Q: Which surface of the target does this binder cover?

A: The target is a PadR N-terminal domain-containing transcription regulator from the Terrabacteria group. The 70-residue minibinder lays two helices across a largely helical patch of it, also reaching nearby loop and strand residues. Every structure and outcome here is computed, and nothing is measured.

Q: The target sequence is: MIDVESVKKLMPLTETSFYVLISLLEPLHGYGIMQKVEHLSKGRILFGPGTLYGAMNNLQSLGLIHLYTEAGDQDRRKVYLITEKGNTLLRLEMARLEEMLKNARALIQKAERGEGNEC

The starting binder is: SEELRKLQDLYDNHRRAFEGLLRKAERAEADAAAHGASAAERYQIFLMRDFLEAGEMYMGKLQRRIRALQ

Computed backbone of the complex, before any changes:
């Protein structure tokens, strides 16, 4: 089974890696990944092919995604999908971001009211 | 127009990135032909070619948008 402590060592994810992983919650080919990341980031993240290659090579080497193909002999496109390990990492990263956001909101509101020195 | 200029710059950036990856793939393929390649090296070459194809498709999309504004 997945060793959660070893997966935690892979955090934090870059924004690029995060968007690639959530894009691959469904099977996608390389062009599909480019399109989905552009869409989800509202145009802030536009992959060039070298950047996408680098991200995908790294994620695959860490076991976070895998090649998923049902192609017949004439279908040359490769489709990628998140692994169970990648899913575990994604859920842990989401929890980390939620905690950070919660703390930031609380402390910003506290500073705006002048209550910044609580015991 | 501003939109046309932005799309042309985006296309040029992608083209440069594509050319960089193409050179990397060609070097890796030449080395494999000369000295053989491990399974990992063959997989990396495969990935590079897959994402070169994706880059071509994306650049084609940009070109169509550029032509639509001209």
């Amino acid at each position: 089974m997945i060793d959660v402590e070893s997966v935690k060592k892979l955090m934090p994810l870059t924004e690029t890696s995060f968007y690639v992983l959530i894009s691959l919650l469904e099977p996608l080919h390389g062009y599909g990944i480019m399109q989905k990341v552009e869409h989800l980031s509202k145009g802030r993240i536009l992959f060039g092919p070298g950047t996408l290659y680098g991200a995908m090579n790294n994620l695959q080497s860490l076991g976070l995604i895998h090649l998923y193909t049902e192609a017949g002999d004439q279908d040359r496109r490769k489709v990628y999908l998140i692994t169970e390990k990648g899913n575990t990492l994604l859920r842990l990263e989401m929890a980390r971001l939620e905690e950070m956001l919660k703390n930031a909101r609380a402390l910003i509101q506290k500073a705006e009211r002048g209550e910044g020195n609580e015991c | 127009s501003e939109e046309l200029r932005k799309l042309q710059d985006l296309y040029d950036n992608h083209r440069r990135a594509f050319e960089g990856l193409l050179r990397k793939a060609e070097r890796a393929e030449a080395d494999a032909a000369a000295h053989g390649a491990s399974a990992a090296e063959r997989y990396q070459i495969f990935l590079m070619r897959d994402f070169l194809e994706a880059g071509e498709m994306y650049m084609g999309k940009l070109q169509r948008r550029i032509r639509a504004l001209q």

How do they meet?

A: Binder helix 1 runs along target Leu46, Phe47, Pro49, Gly50 and Tyr53. Helix 2 shares target Tyr53 and extends over Gly30, Tyr31, Met34, Met56 and Tyr80.

Q: How do the binder mutations Lys24→Trp, Gln44→Leu and Ala54→Met affect recognition of the target?

A: Lys24, on helix 1, rests against target Tyr53. On helix 2, Gln44 grazes target Tyr53 and Asn57, and Ala54 sits against target Gly30, Tyr31 and Met34. Predicted recognition suffers greatly, and no reliable complex emerges. Methionine may crowd alanine's space, though any of the three could be responsible.

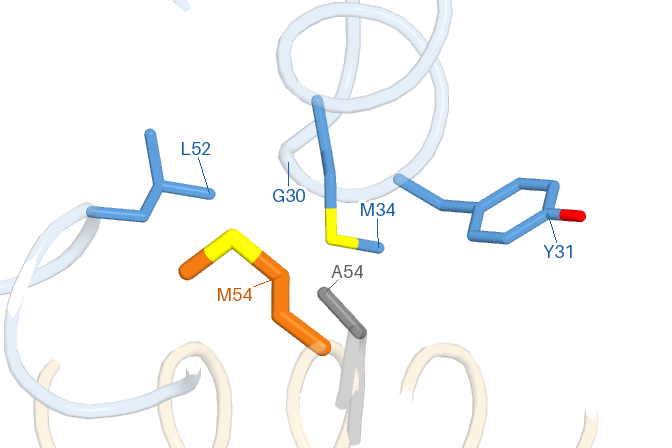
Ala54→Met, with the old side chain gray, the new one orange, and target Gly30, Tyr31, Met34 and Leu52 blue. Each close-up shows one of several predicted models, with close polar atoms joined by dashes; a bond that most other predictions lack is treated as absent in the text.

Q: How does a variant with Tyr43→Leu, Leu47→Phe and Met57→Arg compare with the start?

A: Along helix 2, Tyr43 touches target Gln60, Leu47 meets target Tyr53, Asn57 and Tyr80, and Met57 lies on target Tyr31. The variant probably underperforms by far, with no dependable placement. Extra bulk at 47 or charge at 57 might disturb packing.

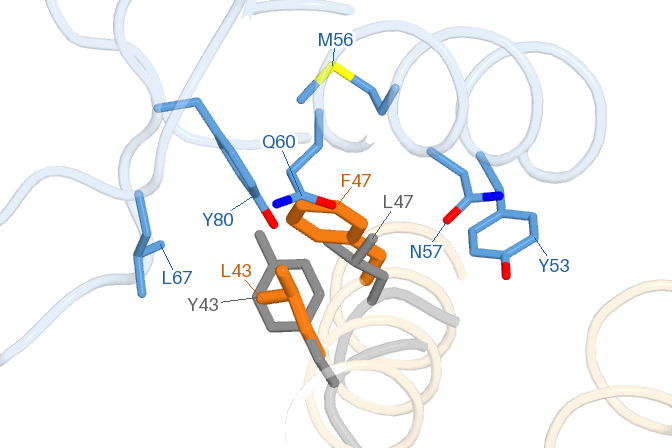
Leu47→Phe and Tyr43→Leu with target Tyr53, Asn57, Gln60 and Tyr80.

Q: Is binding gained or reduced with Leu21→Val?

A: Leu21, on helix 1, covers target Pro49, Gly50 and Tyr53. Predicted binding is sharply reduced, and the binder's position becomes uncertain. Valine is shorter and less suited to helices, so it may fail to reach this patch.

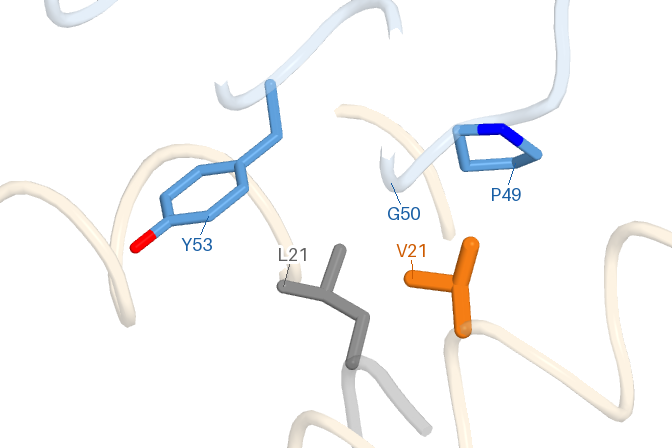
Leu21→Val with target Pro49, Gly50 and Tyr53.

Q: What do Lys24→Arg, Gln44→Asp and Phe51→Gln mean for complex formation?

A: Lys24 leans on target Tyr53, which Gln44 skims. Phe51, on helix 2, nestles among target Gly30, Leu52, Tyr53, Met56 and Tyr80. Complex formation is predicted to be strongly disfavoured, without a convincing arrangement. A polar amide in that largely hydrophobic site is a plausible cause, but is not isolated.

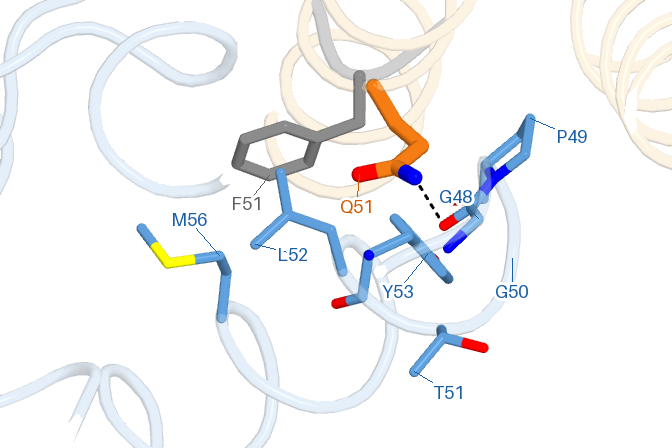
Phe51→Gln with target Pro49, Leu52, Tyr53 and Met56.

Q: What happens to recognition with Ala17→Asp, Phe18→Arg and Leu21→Tyr?

A: All three helix 1 residues touch target Pro49, and Leu21 also meets target Gly50 and Tyr53. Predicted recognition improves, making this the best design so far. Asp17 hydrogen-bonds to the backbone of target Gly50 and Thr51 and to the Thr51 side chain, while Arg18 and Tyr21 keep their predecessors' contacts. A carboxylate suits the exposed backbone amides near a helix's start, which may explain the gain, though the mutations come together.

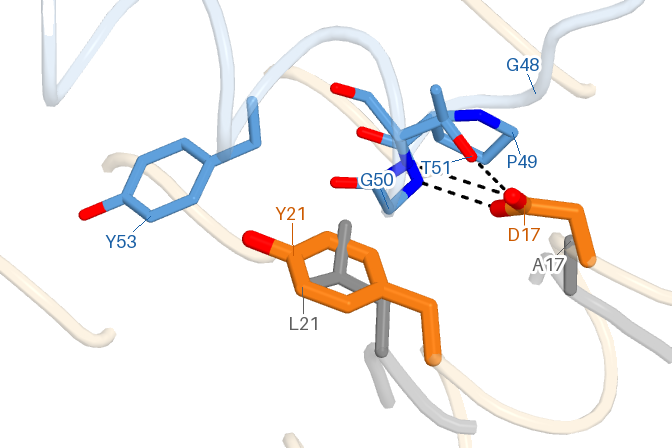
Ala17→Asp and Leu21→Tyr with target Gly48, Pro49, Gly50, Thr51 and Tyr53.

Q: How do Phe46→Ala, Asp50→Phe and Ala54→Tyr fare against that design?

A: On helix 2, Phe46 rests on target Lys78, Asp50 brushes it, and Ala54 faces target Gly30, Tyr31 and Met34. The variant probably falls far short, and no trustworthy complex appears. Tyrosine may be too large at 54, or losing the ring at 46 may matter.

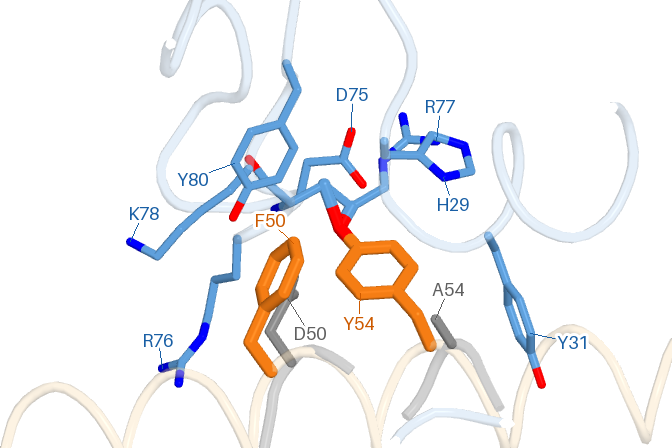
Ala54→Tyr and Asp50→Phe with target His29, Tyr31, Arg77, Lys78 and Tyr80.

Q: Does binding rise or fall with His14→Tyr, Asp17→Ser and Leu52→Tyr?

A: His14, on helix 1, touches target Met34, Gly48 and Pro49 and bonds to the target Phe47 backbone. Asp17 bonds to target Gly50 and Thr51, and binder Leu52, on helix 2, grazes target Pro49. Predicted binding falls steeply, with no clear binding mode. Serine may be too short to replace aspartate's bonds, but the added rings could also interfere.

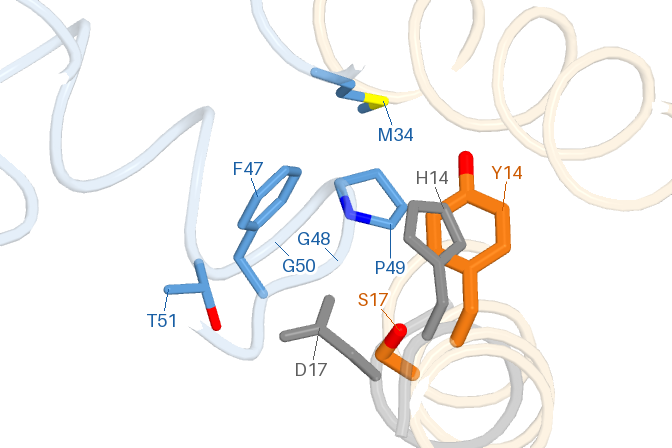
His14→Tyr and Asp17→Ser laid onto the earlier design's pose, with target Met34, Phe47, Gly50 and Thr51.

Q: What is expected for complex formation with Leu52→Arg?

A: Binder Leu52 only just reaches target Pro49. Complex formation is predicted to be disfavoured. Arginine finds no lasting partner, and binder Lys6, Leu10 and His14 lose contacts. The effect may be indirect, through how the binder's helices sit together.

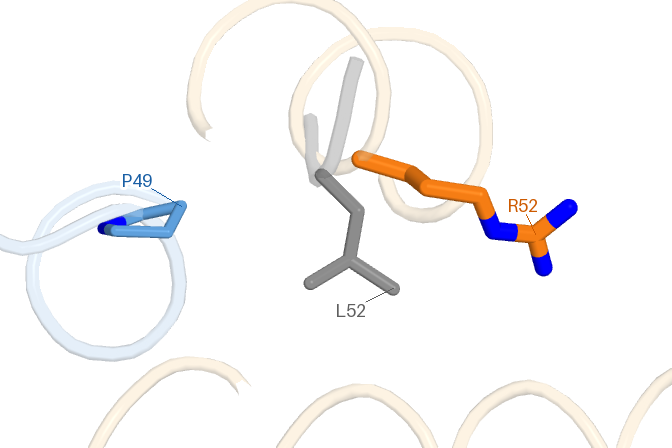
Binder Leu52→Arg with target Pro49.

Q: Could you explain how Asn13→Phe affects recognition?

A: Asn13, on helix 1, lies against target Leu46. Predicted recognition suffers greatly. Phenylalanine still meets that leucine, but neighbouring binder His14 loses target Met34 and Gly48. The ring may displace its neighbour, although contacts also form elsewhere and the size of the drop is unexplained.

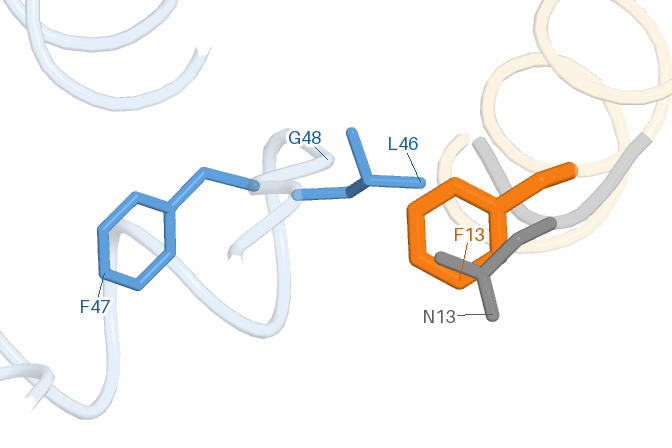
Asn13→Phe with target Leu46, Phe47 and Gly48.

Q: How does Tyr21→Leu compare with the best design so far?

A: Tyr21 covers target Pro49, Gly50 and Tyr53. The variant probably outperforms it by a wide margin and is carried forward. Leucine touches the same residues, while binder Tyr43 regains target Gln60 and binder Leu47 regains target Asn57 and Tyr80. Leucine seems to offer more reach than valine without tyrosine's bulk. The earlier gain therefore appears to come from Asp17, Arg18 or both.

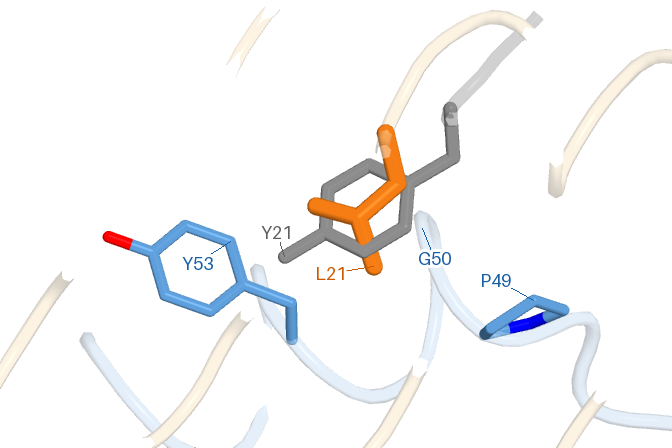
Tyr21→Leu with target Pro49, Gly50 and Tyr53.

Q: Is binding gained or reduced with Met57→Leu?

A: Met57 lies on target Tyr31. Predicted binding is about unchanged, so methionine stays. Leucine meets the same ring, suggesting that either hydrophobic side chain serves.

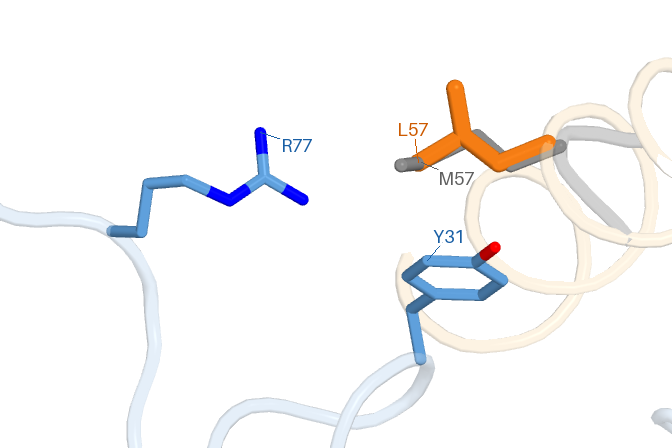
Met57→Leu with target Tyr31 and Arg77.

Q: What does Phe51→Leu do to complex formation?

A: Phe51 now contacts target Gly30, Pro49, Leu52, Tyr53, Met56 and Tyr80. Complex formation is predicted to be favoured, and the mutation is kept. Leucine gives up target Gly30 and Tyr80, but binder Leu47 gains target Met56 and binder Asp50 settles against target Tyr80. A smaller, still hydrophobic residue may let helix 2 seat better.

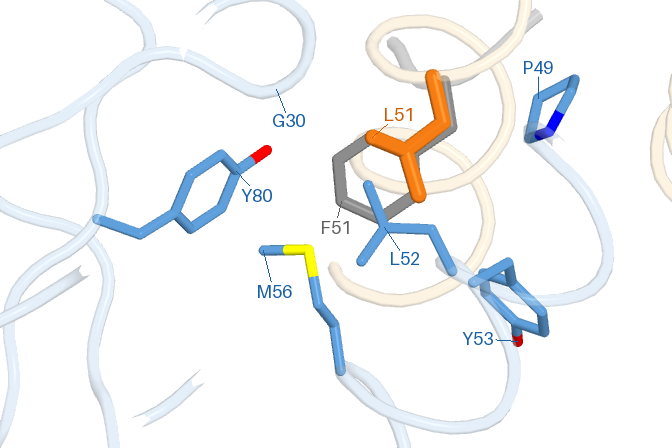
Phe51→Leu with target Gly30, Pro49, Leu52, Tyr53, Met56 and Tyr80.

Q: How does recognition respond to Leu47→Tyr?

A: Leu47 fits among target Tyr53, Met56, Asn57 and Tyr80. Predicted recognition suffers. Tyrosine loses target Asn57, and binder Tyr43 and Phe46 lose target Gln60 and Leu67, respectively. The ring may prop this end of the helix away, consistent with the trial that included phenylalanine here.

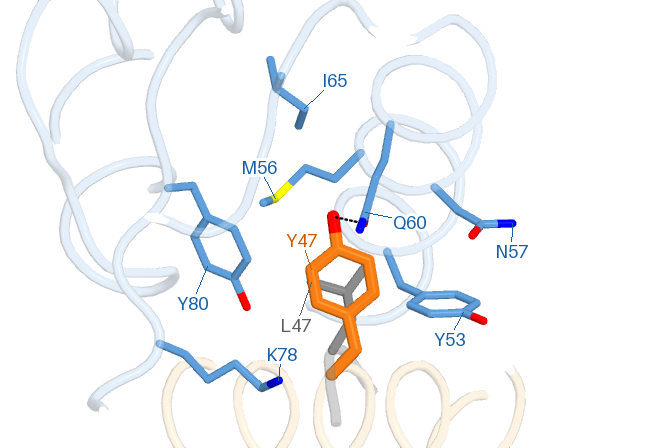
Leu47→Tyr with target Tyr53, Met56, Asn57, Gln60 and Tyr80.

Q: How do His14→Leu, Asp17→Glu and Tyr43→Leu compare with the best design so far?

A: His14 touches target Gly48 and Pro49, Asp17 bonds to target Gly50 and Thr51, and Tyr43 meets target Gln60. The variant probably outperforms it, and all three are kept. Leu14 lies against target Leu46, Glu17 preserves aspartate's hydrogen bonds while adding contact with target Pro49, and Leu43 still meets target Gln60. Binder Asp50 trades its bond to target Tyr80 for one to the target Gly30 backbone. Hydrophobic packing at 14 or longer reach at 17 may help, but their effects cannot be separated.

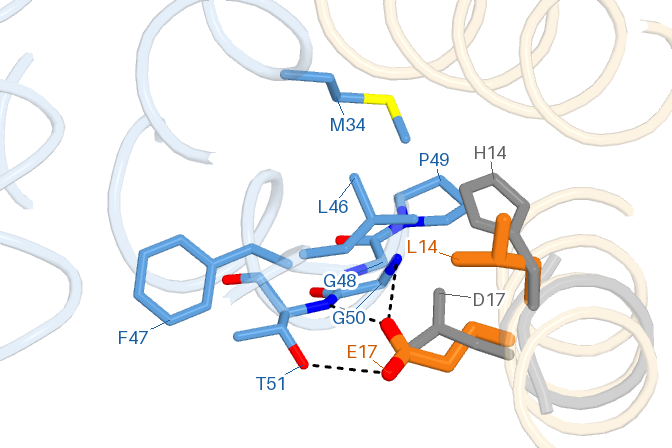
Asp17→Glu and His14→Leu with target Leu46, Gly48, Pro49, Gly50 and Thr51.

Q: Does Leu10→Trp strengthen or weaken binding?

A: Leu10, on helix 1, now only skims target Leu46. Predicted binding is essentially unchanged, so leucine stays. Tryptophan spreads over target Glu38, Gly43, Ile45 and Leu46, suggesting that extra contact at this edge adds little.

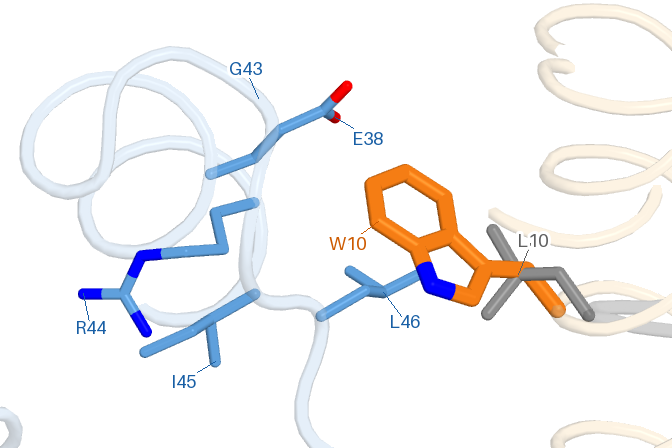
Leu10→Trp with target Glu38, Gly43, Ile45 and Leu46.

Q: What is predicted for complex formation with Leu51→Gln, Ala54→Asp and Tyr58→Phe?

A: Leu51 meets target Pro49, Leu52, Tyr53 and Met56, and Ala54 meets target Gly30 and Tyr31. Tyr58, further along helix 2, lies against target residues including Tyr31 and Met34 and hydrogen-bonds to target Glu38. Complex formation is predicted to be strongly disfavoured, and the binder shifts. Gln51 loses target Leu52 and Met56, and Phe58 lacks the hydroxyl for that bond. Asp54 gains hydrogen bonds and a salt bridge to target Arg77, apparently too little to offset the losses.

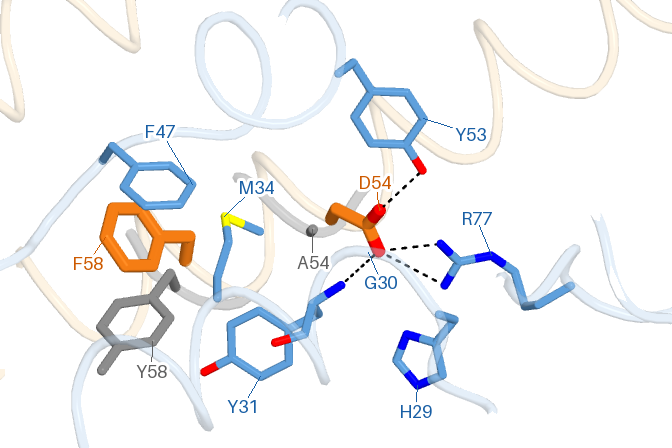
Tyr58→Phe and Ala54→Asp with target Gly30, Tyr31, Met34, Tyr53 and Arg77.

Q: Which design ranks highest overall?

A: The one carrying His14→Leu, Ala17→Glu, Phe18→Arg, Tyr43→Leu and Phe51→Leu. It is predicted to bind far better than the start, with a confidently modelled interface.

Its sequence is: SEELRKLQDLYDNLRREREGLLRKAERAEADAAAHGASAAERLQIFLMRDLLEAGEMYMGKLQRRIRALQ

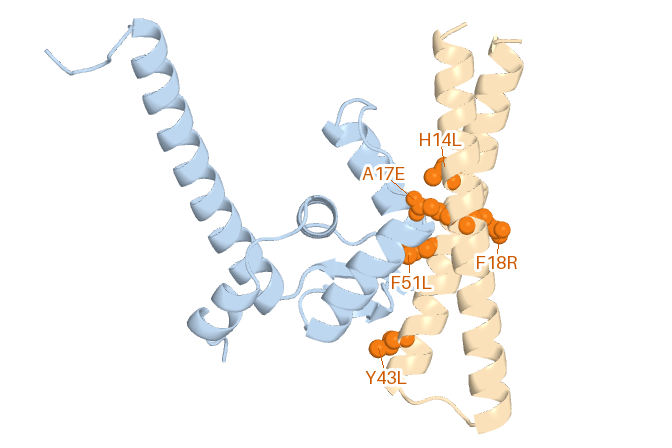
The whole final complex, with the target pale blue, the binder pale orange and side chains that differ from the start as orange spheres.

Q: What does this target want from a binder?

A: The predictions favour an acidic side chain at binder position 17, bonding to target Gly50 and Thr51, and leucines at 21, 47 and 51 around target Pro49, Tyr53 and Met56. Those leucines have the clearest support, from single mutations. The top design also places Leu14 on target Leu46, a small Ala54 against target Gly30 and Tyr31, and Tyr58's hydroxyl on target Glu38, though these positions change only in combinations. Binder positions 10 and 57 each tolerate another hydrophobic residue.

The predictions disfavour valine or tyrosine at binder position 21, tyrosine at 47, phenylalanine at 13 and arginine at 52. Less certainly, they argue against glutamine at 51 and bulky or charged side chains at 54.